# Fitting a minibinder to a charged helical surface

How can a small protein grip a surface where acids, bases and hydrocarbon lie side by side? Charged groups give up their water reluctantly, and a side chain that attracts one neighbor may repel the next. That was the problem posed by a mostly helical site on a polymerase beta nucleotidyltransferase domain-containing protein from Pseudomonadota.

The target sequence was: MQSDKLTEMVKICQILAEFPRILFAVLVGSRADGRAKEQSDWDIAVQWRYGEEPLDRIAEHESLRNRLAHELGVIDSKIDLIDLSSVRLAMKALVAEEGRLLVANDELAWSKFLTRTWRELEDFYWERTHAA

The starting binder, 93 residues long, was: PSEIERVVLAIARLILALEDADGRRISEEEKIRRAVRIILDYRNEHWGALAEEASRRLGRPAEELSEEELLRVLREIIREALREAEEERRRRQ

Predicted complex (target, then binder):
């Protein structure tokens, strides 16, 4: 990455726009909460279009990771790309509570993700308070 | 081939396709690392199939196998898949 005039965030959003099957993408981790250093990983959560065959989704997900690493000039392990179709509640909660939305090609999908995650969290905490 | 072998072969083919697109060669060990990462990222979908195949290869019940044993078998499957995928790529050249 040699251009002083193009921010890394602008590059990421431009790359995400090349993948029309992304419903929404969210920045998380240290770069979302202001603790990032130059060597910090890029933690990006992605919701792919529903109904894709699993191997096709994996291929598209890995293609995006490869594209990001190449354009940001970092090694592959610096891109922590999270497929929201394959995560558990803890990661969904992190995305919903602390994430910074980068793109929402389907704003209804983003809104439903937040509502559903909130309800799952409420159910989880209800069980903990009543199980004791 | 078992389901996990089919899945891993597809992943091996993907890794080689991305290597070709990048124009930079990566080591066999890095390819194995990436394949393991992909399976682990999608553990919920594939771990059962891996456990079944590992049980068959090791001759032991799946519930007795440790994570270390499963990962060792997974790396073995990945090496087999990479050899096959690299041979396919070479024949196309």
């Amino acid at each position: 990455m040699q251009s002083d005039k193009l921010t890394e965030m602008v590059k990421i959003c431009q790359i995400l726009a090349e993948f029309p099957r992304i419903l929404f993408a969210v920045l998380v981790g240290s770069r979302a909460d202001g603790r990032a250093k130059e060597q910090s990983d890029w933690d990006i959560a992605v919701q792919w279009r529903y109904g894709e065959e699993p191997l096709d989704r994996i291929a598209e997900h890995e293609s995006l990771r490869n594209r990001l690493a190449h354009e940001l000039g970092v090694i592959d392990s610096k891109i922590d790309l999270i497929d929201l179709s394959s995560v558990r509640l803890a990661m969904k909660a992190l995305v919903a509570e602390e994430g910074r939305l980068l793109v929402a090609n389907d704003e209804l999908a983003w809104s439903k993700f937040l509502t559903r995650t909130w309800r799952e969290l409420e159910d989880f905490y209800w069980e903990r308070t009543h199980a004791a | 081939p078992s389901e996990i072998e089919r899945v891993v072969l597809a992943i091996a083919r993907l890794i080689l396709a991305l290597e070709d697109a990048d124009g930079r060669r990566i080591s066999e060990e890095e390819k194995i690392r990436r394949a393991v990462r992909i399976i682990l990222d999608y553990r919920n979908e594939h771990w059962g199939a891996l456990a079944e195949e590992a049980s068959r290869r090791l001759g032991r019940p799946a519930e007795e196998l440790s994570e270390e044993e499963l990962l060792r078998v997974l790396r073995e499957i990945i090496r087999e898949a990479l050899r096959e995928a690299e041979e396919e790529r070479r024949r196309r050249q």

All the structures and binding effects here came from prediction rather than measurement, and they may be mistaken. A script chose the edits, and each mutant was compared with the template, meaning the best design up to that point.

## Mutant 1: Arg24Glu

Arg24Glu was computed to be strongly unfavorable. The binder's Arg24 sat in a loop and had no lasting contact with the target, yet with glutamate there the complex could not be modelled reliably. The contacts offered no explanation, and the starting design remained the template.

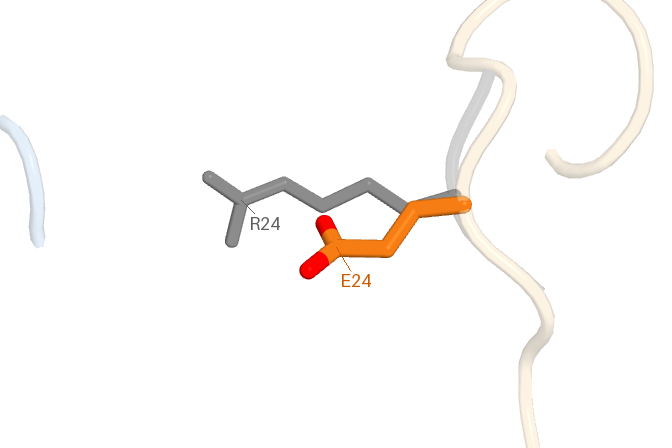
Arg24Glu is overlaid on the template's pose, with no target residue near enough to draw; close-ups show old side chains in gray, new ones in orange and target residues in blue. These views use one predicted model apiece and draw its polar contacts as dashes; a bond that most other predictions lack is treated as absent in the text.

## Mutant 2: Asp22Asn

With Asp22Asn, the modelled interface improved greatly. Asp22, in the binder's first helix, had only grazed the target's Asn66 and His70, whereas asparagine formed a hydrogen bond to Asn66. An amide is about the size of a carboxylate, but it is neutral and can donate hydrogen bonds as well as accept them, which probably made it the better partner. This mutant became the template.

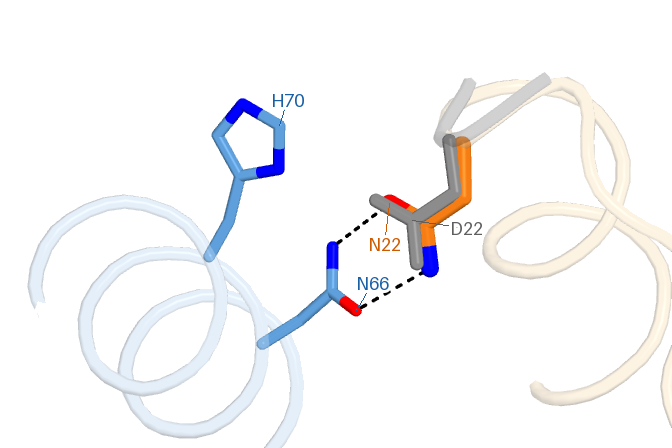
Asp22Asn is shown beside the target's Asn66 and His70.

## Mutant 3: Asp41Glu

The calculation disfavored Asp41Glu. In the binder's second helix, Asp41 formed a salt bridge with the target's Arg65 and a backbone hydrogen bond with Ser86, while lying close to the like-charged Glu62. Glutamate reproduced all of this, so the contacts did not explain the loss. Perhaps the longer, more flexible chain cost more to hold in place. Aspartate stayed.

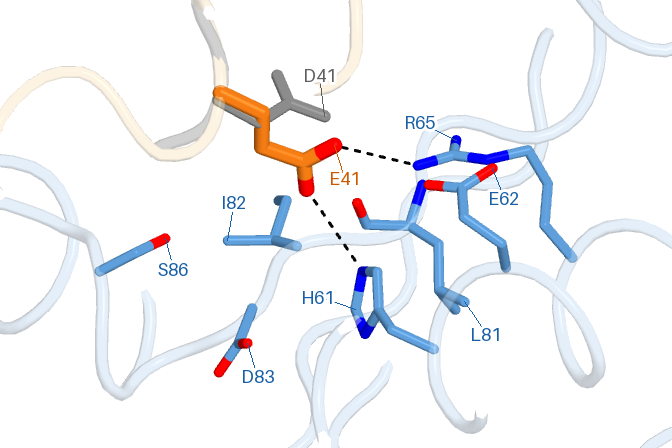
Asp41Glu is shown among target residues including Glu62, Arg65 and Ser86.

## Mutant 4: Arg24Glu and Glu45Ile

Together, Arg24Glu and Glu45Ile were predicted to boost binding. Binder position 24 remained out of contact. Glu45, in the second helix, had only brushed the target's Arg57 and Ser86 in this template, and isoleucine brushed Pro54 and Arg57.

Removing a poorly engaged charge near a proline ring may have helped, but neither edit could be credited separately. Both were carried forward, including the Arg24Glu that had fared so badly alone in the starting design.

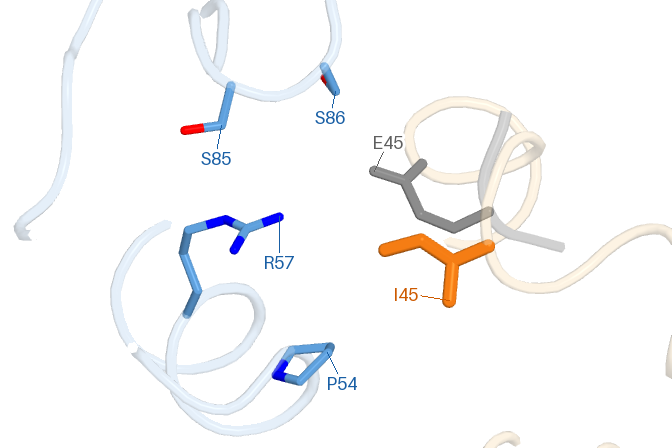
Glu45Ile is shown near the target's Pro54, Arg57, Ser85 and Ser86.

## Mutant 5: Asn22Ser and Tyr42Lys

The pair Asn22Ser and Tyr42Lys was heavily disfavored by the calculation. The binder's Asn22 had hydrogen-bonded to the target's Asn66. Its Tyr42, in the second helix, had rested against the target's Ile58 and Asp83 and hydrogen-bonded to the latter. Serine has less reach than asparagine, and lysine has no ring, but no dependable complex emerged to show which mattered. Neither edit was kept.

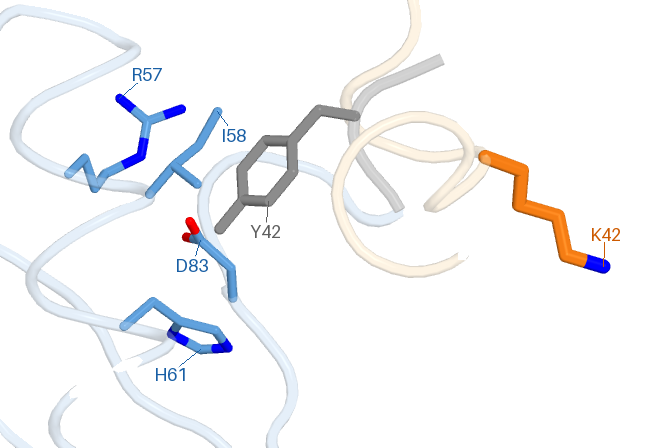
Tyr42Lys is overlaid on the template's pose, near the target's Arg57, Ile58, His61 and Asp83.

## Mutant 6: Tyr42His

The modelled interface deteriorated with Tyr42His. Histidine preserved the contact with the target's Ile58 and the hydrogen bond to Asp83, but no longer nestled against Asp83 as tyrosine had. The hydrogen bond alone was apparently not enough, and the larger ring seemed to fill the space better. The template kept its tyrosine.

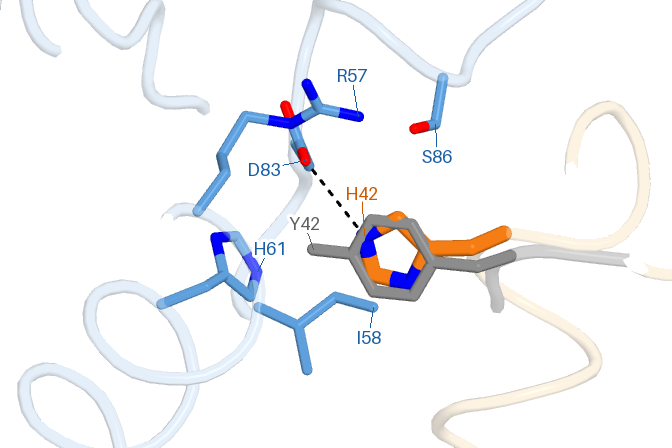
Tyr42His is shown with the target's Arg57, Ile58, His61, Asp83 and Ser86.

## Mutant 7: Leu14Met and Asp41Val

Leu14Met with Asp41Val was predicted to diminish binding sharply. Leu14, in the binder's first helix, had lain against the target's Ala59 and Glu62, while Asp41 had paired with the target's Arg65. The mutant could not be placed with any certainty. Valine cannot form that salt bridge and is a poor helix former, but the reshaped side chain at position 14 might also have contributed. Both edits were dropped.

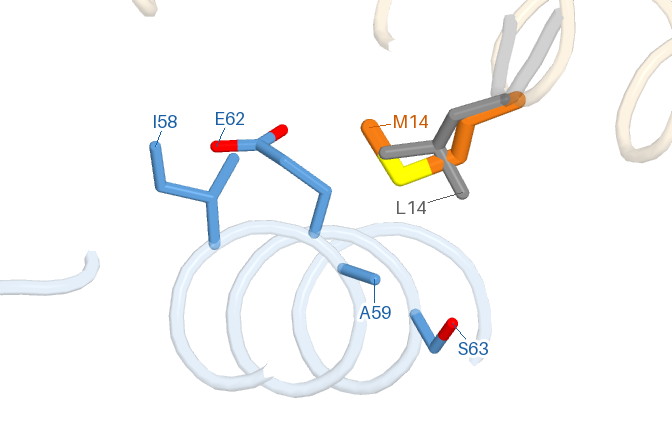
Leu14Met is overlaid on the template's pose, facing the target's Ile58, Ala59, Glu62 and Ser63.

## Mutant 8: Ile45Leu

Ile45Leu was computed to be favorable. Isoleucine had only skimmed the target's Pro54 and Arg57, whereas leucine settled against Pro54. These side chains are isomers, so the likely lesson was one of shape: leucine branches farther from the backbone, which may have brought its methyl groups onto the proline ring. It also suits a helix better. Leu45 entered the template.

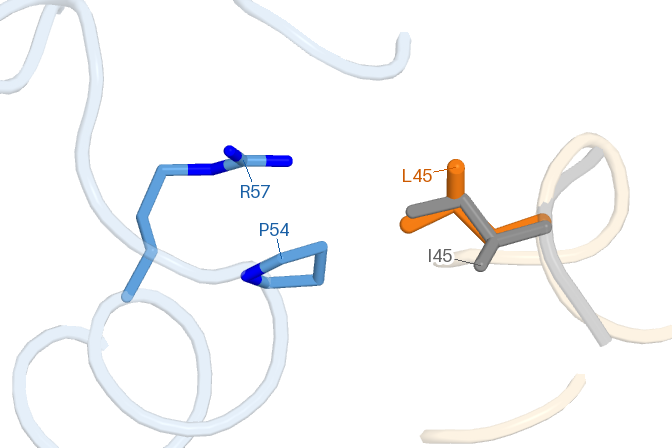
Ile45Leu is shown beside the target's Pro54 and Arg57.

## Mutant 9: Leu18Gln, Arg33His and Ile38Tyr

The combination of Leu18Gln, Arg33His and Ile38Tyr was computed to be highly unfavorable. The binder's Leu18, in the first helix, had leaned on the target's Glu62 and Asn66. In the second helix, Ile38 had also touched Glu62, and Arg33 had formed a salt bridge with the target's Asp76.

Added polarity, lost charge or extra bulk could each have done harm. No trustworthy arrangement was found, the causes could not be separated, and the template stood.

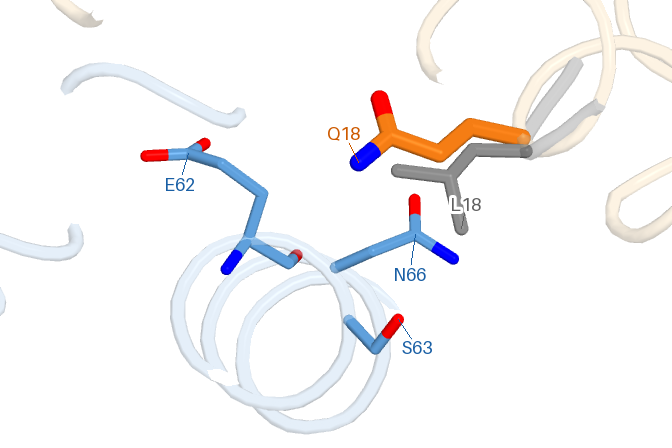
Leu18Gln is overlaid on the template's pose, near the target's Glu62, Ser63 and Asn66.

## Mutant 10: Tyr42Lys

On its own, Tyr42Lys was predicted to diminish binding severely. Tyrosine had fitted against the target's Ile58, Asp83 and Ser86 while hydrogen-bonding to Asp83; with lysine, the position of the binder became uncertain. In principle lysine could pair with that aspartate, but a flexible cation seemed a poor substitute for a broad ring with a polar tip. The edit was discarded, and it may have been enough to account for mutant 5 as well.

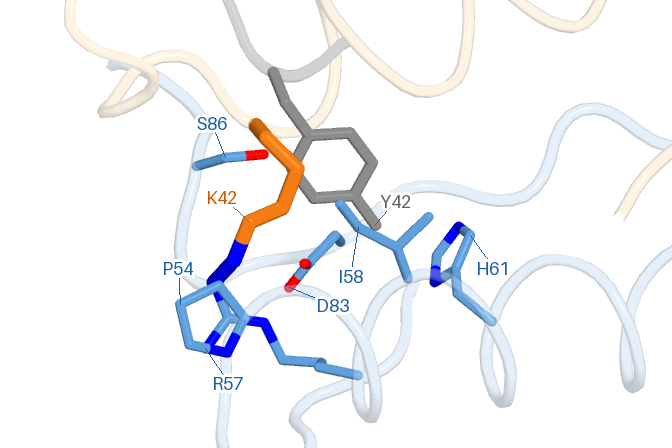
Tyr42Lys is shown with target residues including Ile58, Asp83 and Ser86.

## Mutant 11: Ala10Glu and Arg34Glu

Under Ala10Glu and Arg34Glu, the modelled interface deteriorated drastically. Ala10, in the binder's first helix, had touched the target's Leu55. Arg34, in the second, had lain along the target's Asp76 in a salt bridge. The edits would put a charge against hydrocarbon and an acid against an acid, and either could explain why no convincing complex formed. Neither was retained.

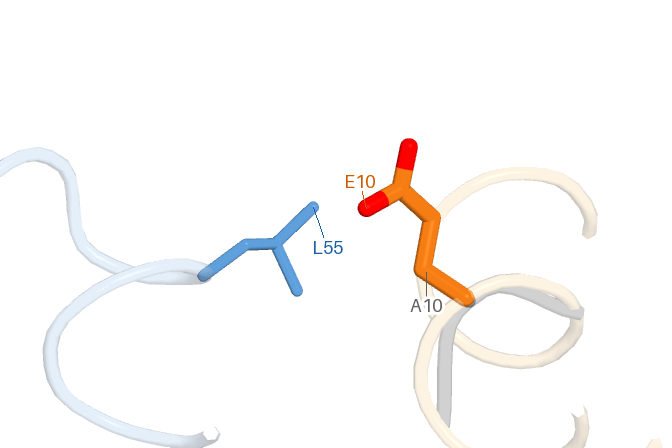
Ala10Glu is overlaid on the template's pose, next to the target's Leu55.

## Mutant 12: Arg37Glu

The calculation strongly disfavored Arg37Glu. From the binder's second helix, Arg37 had bridged the target's Glu62 and Asp76 while lying against Arg65, despite their shared charge. Glutamate left the binding geometry unresolved. It might have attracted Arg65, but repulsion from the flanking acids presumably outweighed that. Arginine stayed.

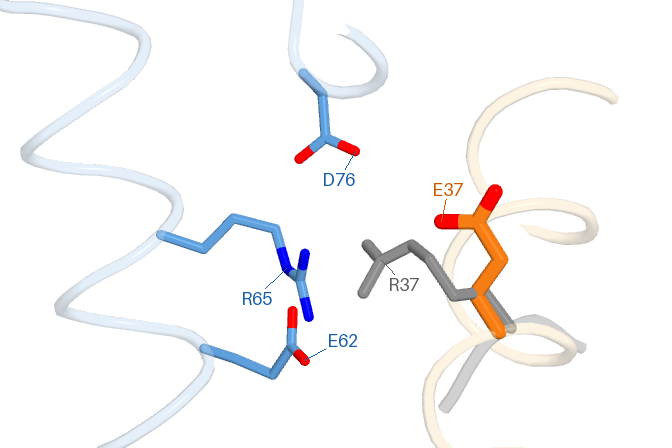
Arg37Glu is overlaid on the template's pose, among the target's Glu62, Arg65 and Asp76.

## Mutant 13: Leu14Val and Arg33Lys

Leu14Val and Arg33Lys were jointly computed to be unfavorable. The shorter valine still touched the target's Ala59 but no longer reached Glu62. Lysine kept the positive charge yet lost arginine's salt bridge to the target's Asp76. Farther off, the binder's Leu45 lost contact with Pro54. Both edits looked conservative and both gave up contacts, so the blame could not be assigned. The template was unchanged.

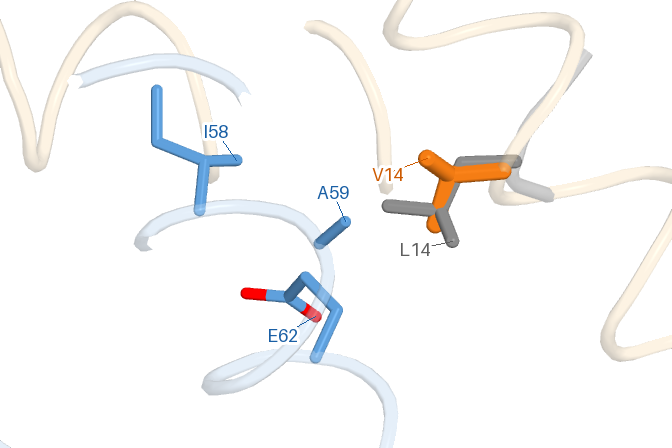
Leu14Val is shown facing the target's Ile58, Ala59 and Glu62.

## Mutant 14: Pro1Met, Leu45Met and His46Phe

The calculation favored the combination of Pro1Met, Leu45Met and His46Phe. The binder's first residue stayed clear of the target, and Met45 maintained leucine's contact with Pro54. Next along the helix, His46 had scarcely met the target's Ile58, whereas phenylalanine lay against it.

A nonpolar ring on an aliphatic side chain was a plausible source of the gain, although no mutant tested it alone. The binder's Ala10 lost its contact with Leu55, but all three edits were carried forward.

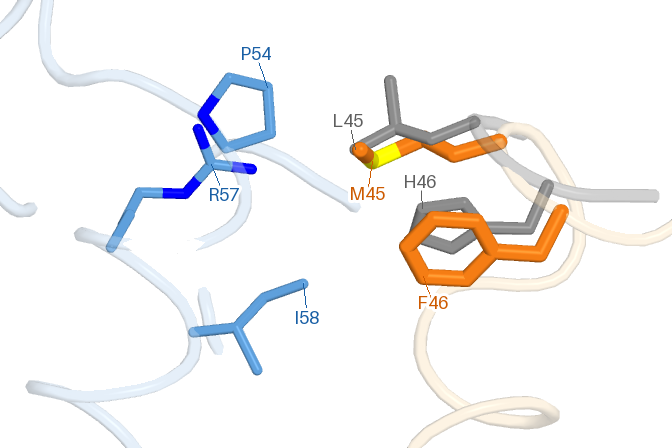
Leu45Met and His46Phe are shown with the target's Pro54, Arg57 and Ile58.

## Mutant 15: Asn22Leu and Tyr42Thr

A steep fall in binding was predicted for Asn22Leu with Tyr42Thr. Leucine's side chain could not replace the hydrogen bond to the target's Asn66, and threonine was probably too short to span Ile58, Asp83 and Ser86 as tyrosine had. With no credible model of the complex, their shares in the loss remained unknown. Both were set aside.

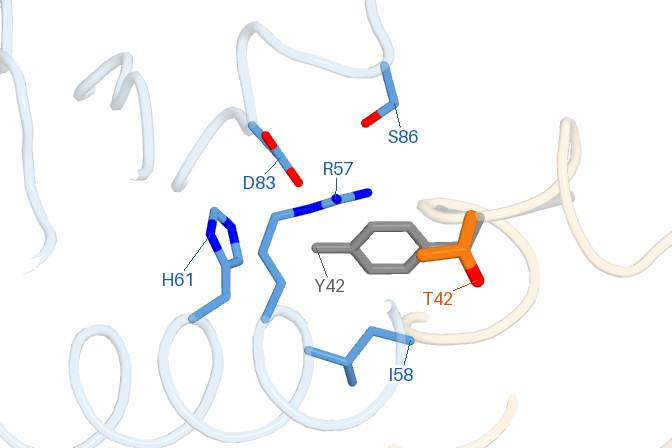
Tyr42Thr is shown with target residues including Ile58, Asp83 and Ser86.

## Mutant 16: Leu40Ala, Tyr42Trp and Met45Ile

With Leu40Ala, Tyr42Trp and Met45Ile, the modelled interface deteriorated. Binder position 40 had no lasting target contact before or after, Ile45 still touched Pro54, and Ala10 regained Leu55. Tryptophan lay against the target's Ile58 and His61, but gave up tyrosine's contacts with Asp83 and Ser86, including the hydrogen bond. That was the most visible loss, though the other edits could have contributed. None was adopted.

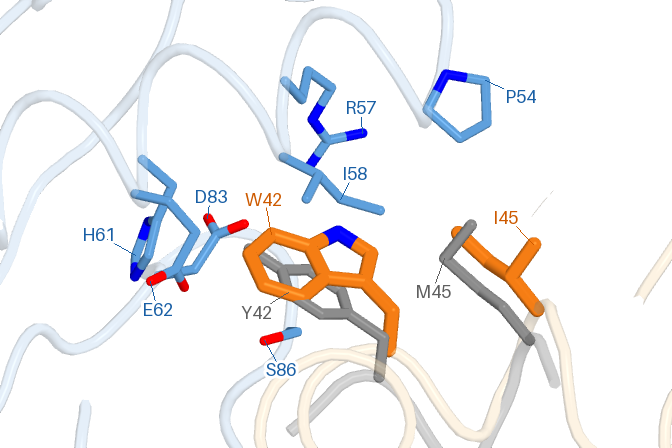
Tyr42Trp and Met45Ile are shown with target residues including Pro54, Ile58, His61 and Asp83.

## The final design

Mutant 14 was the best overall, with a confidently modelled interface and far better predicted binding than the starting design. Its net edits were Pro1Met, Asp22Asn, Arg24Glu, Glu45Met and His46Phe.

Its sequence was: MSEIERVVLAIARLILALEDANGERISEEEKIRRAVRIILDYRNMFWGALAEEASRRLGRPAEELSEEELLRVLREIIREALREAEEERRRRQ

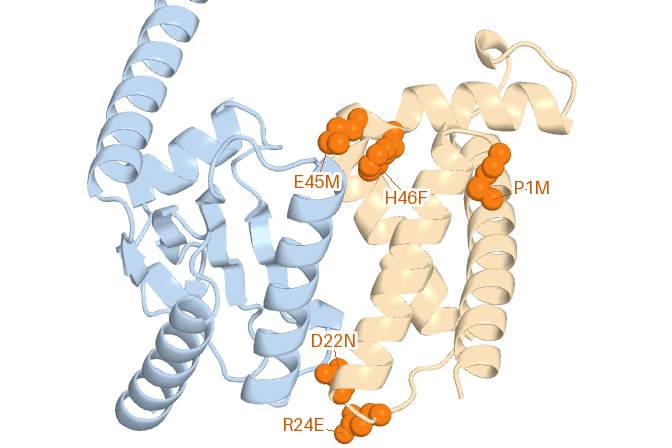
The final complex is shown with the target in pale blue, the binder in pale orange and the side chains that differ from the start as orange spheres.

## What this target wants from a binder

The clearest preferences came from single edits. The predictions favored a neutral amide at binder position 22 to meet the target's Asn66, and arginine at 37 between the target's Glu62 and Asp76. They favored the shorter acid, aspartate, at 41 opposite Arg65, and tyrosine at 42 to cover Ile58 while hydrogen-bonding to Asp83. At 45, leucine was preferred to isoleucine against Pro54.

Combined edits gave less certain support to methionine at 45 and phenylalanine at 46, over the target's Pro54 and Ile58. The same caution applied to keeping Leu14, Leu18 and Ile38 around the target's Glu62, and Arg33 and Arg34 beside its Asp76.

The predictions argued against placing acids at binder position 22 or among the arginines facing Asp76, against shortening side chains that just reached their partners, and against replacing Tyr42. On this mixed surface, they favored side chains that matched their neighbors in reach and shape as well as in charge.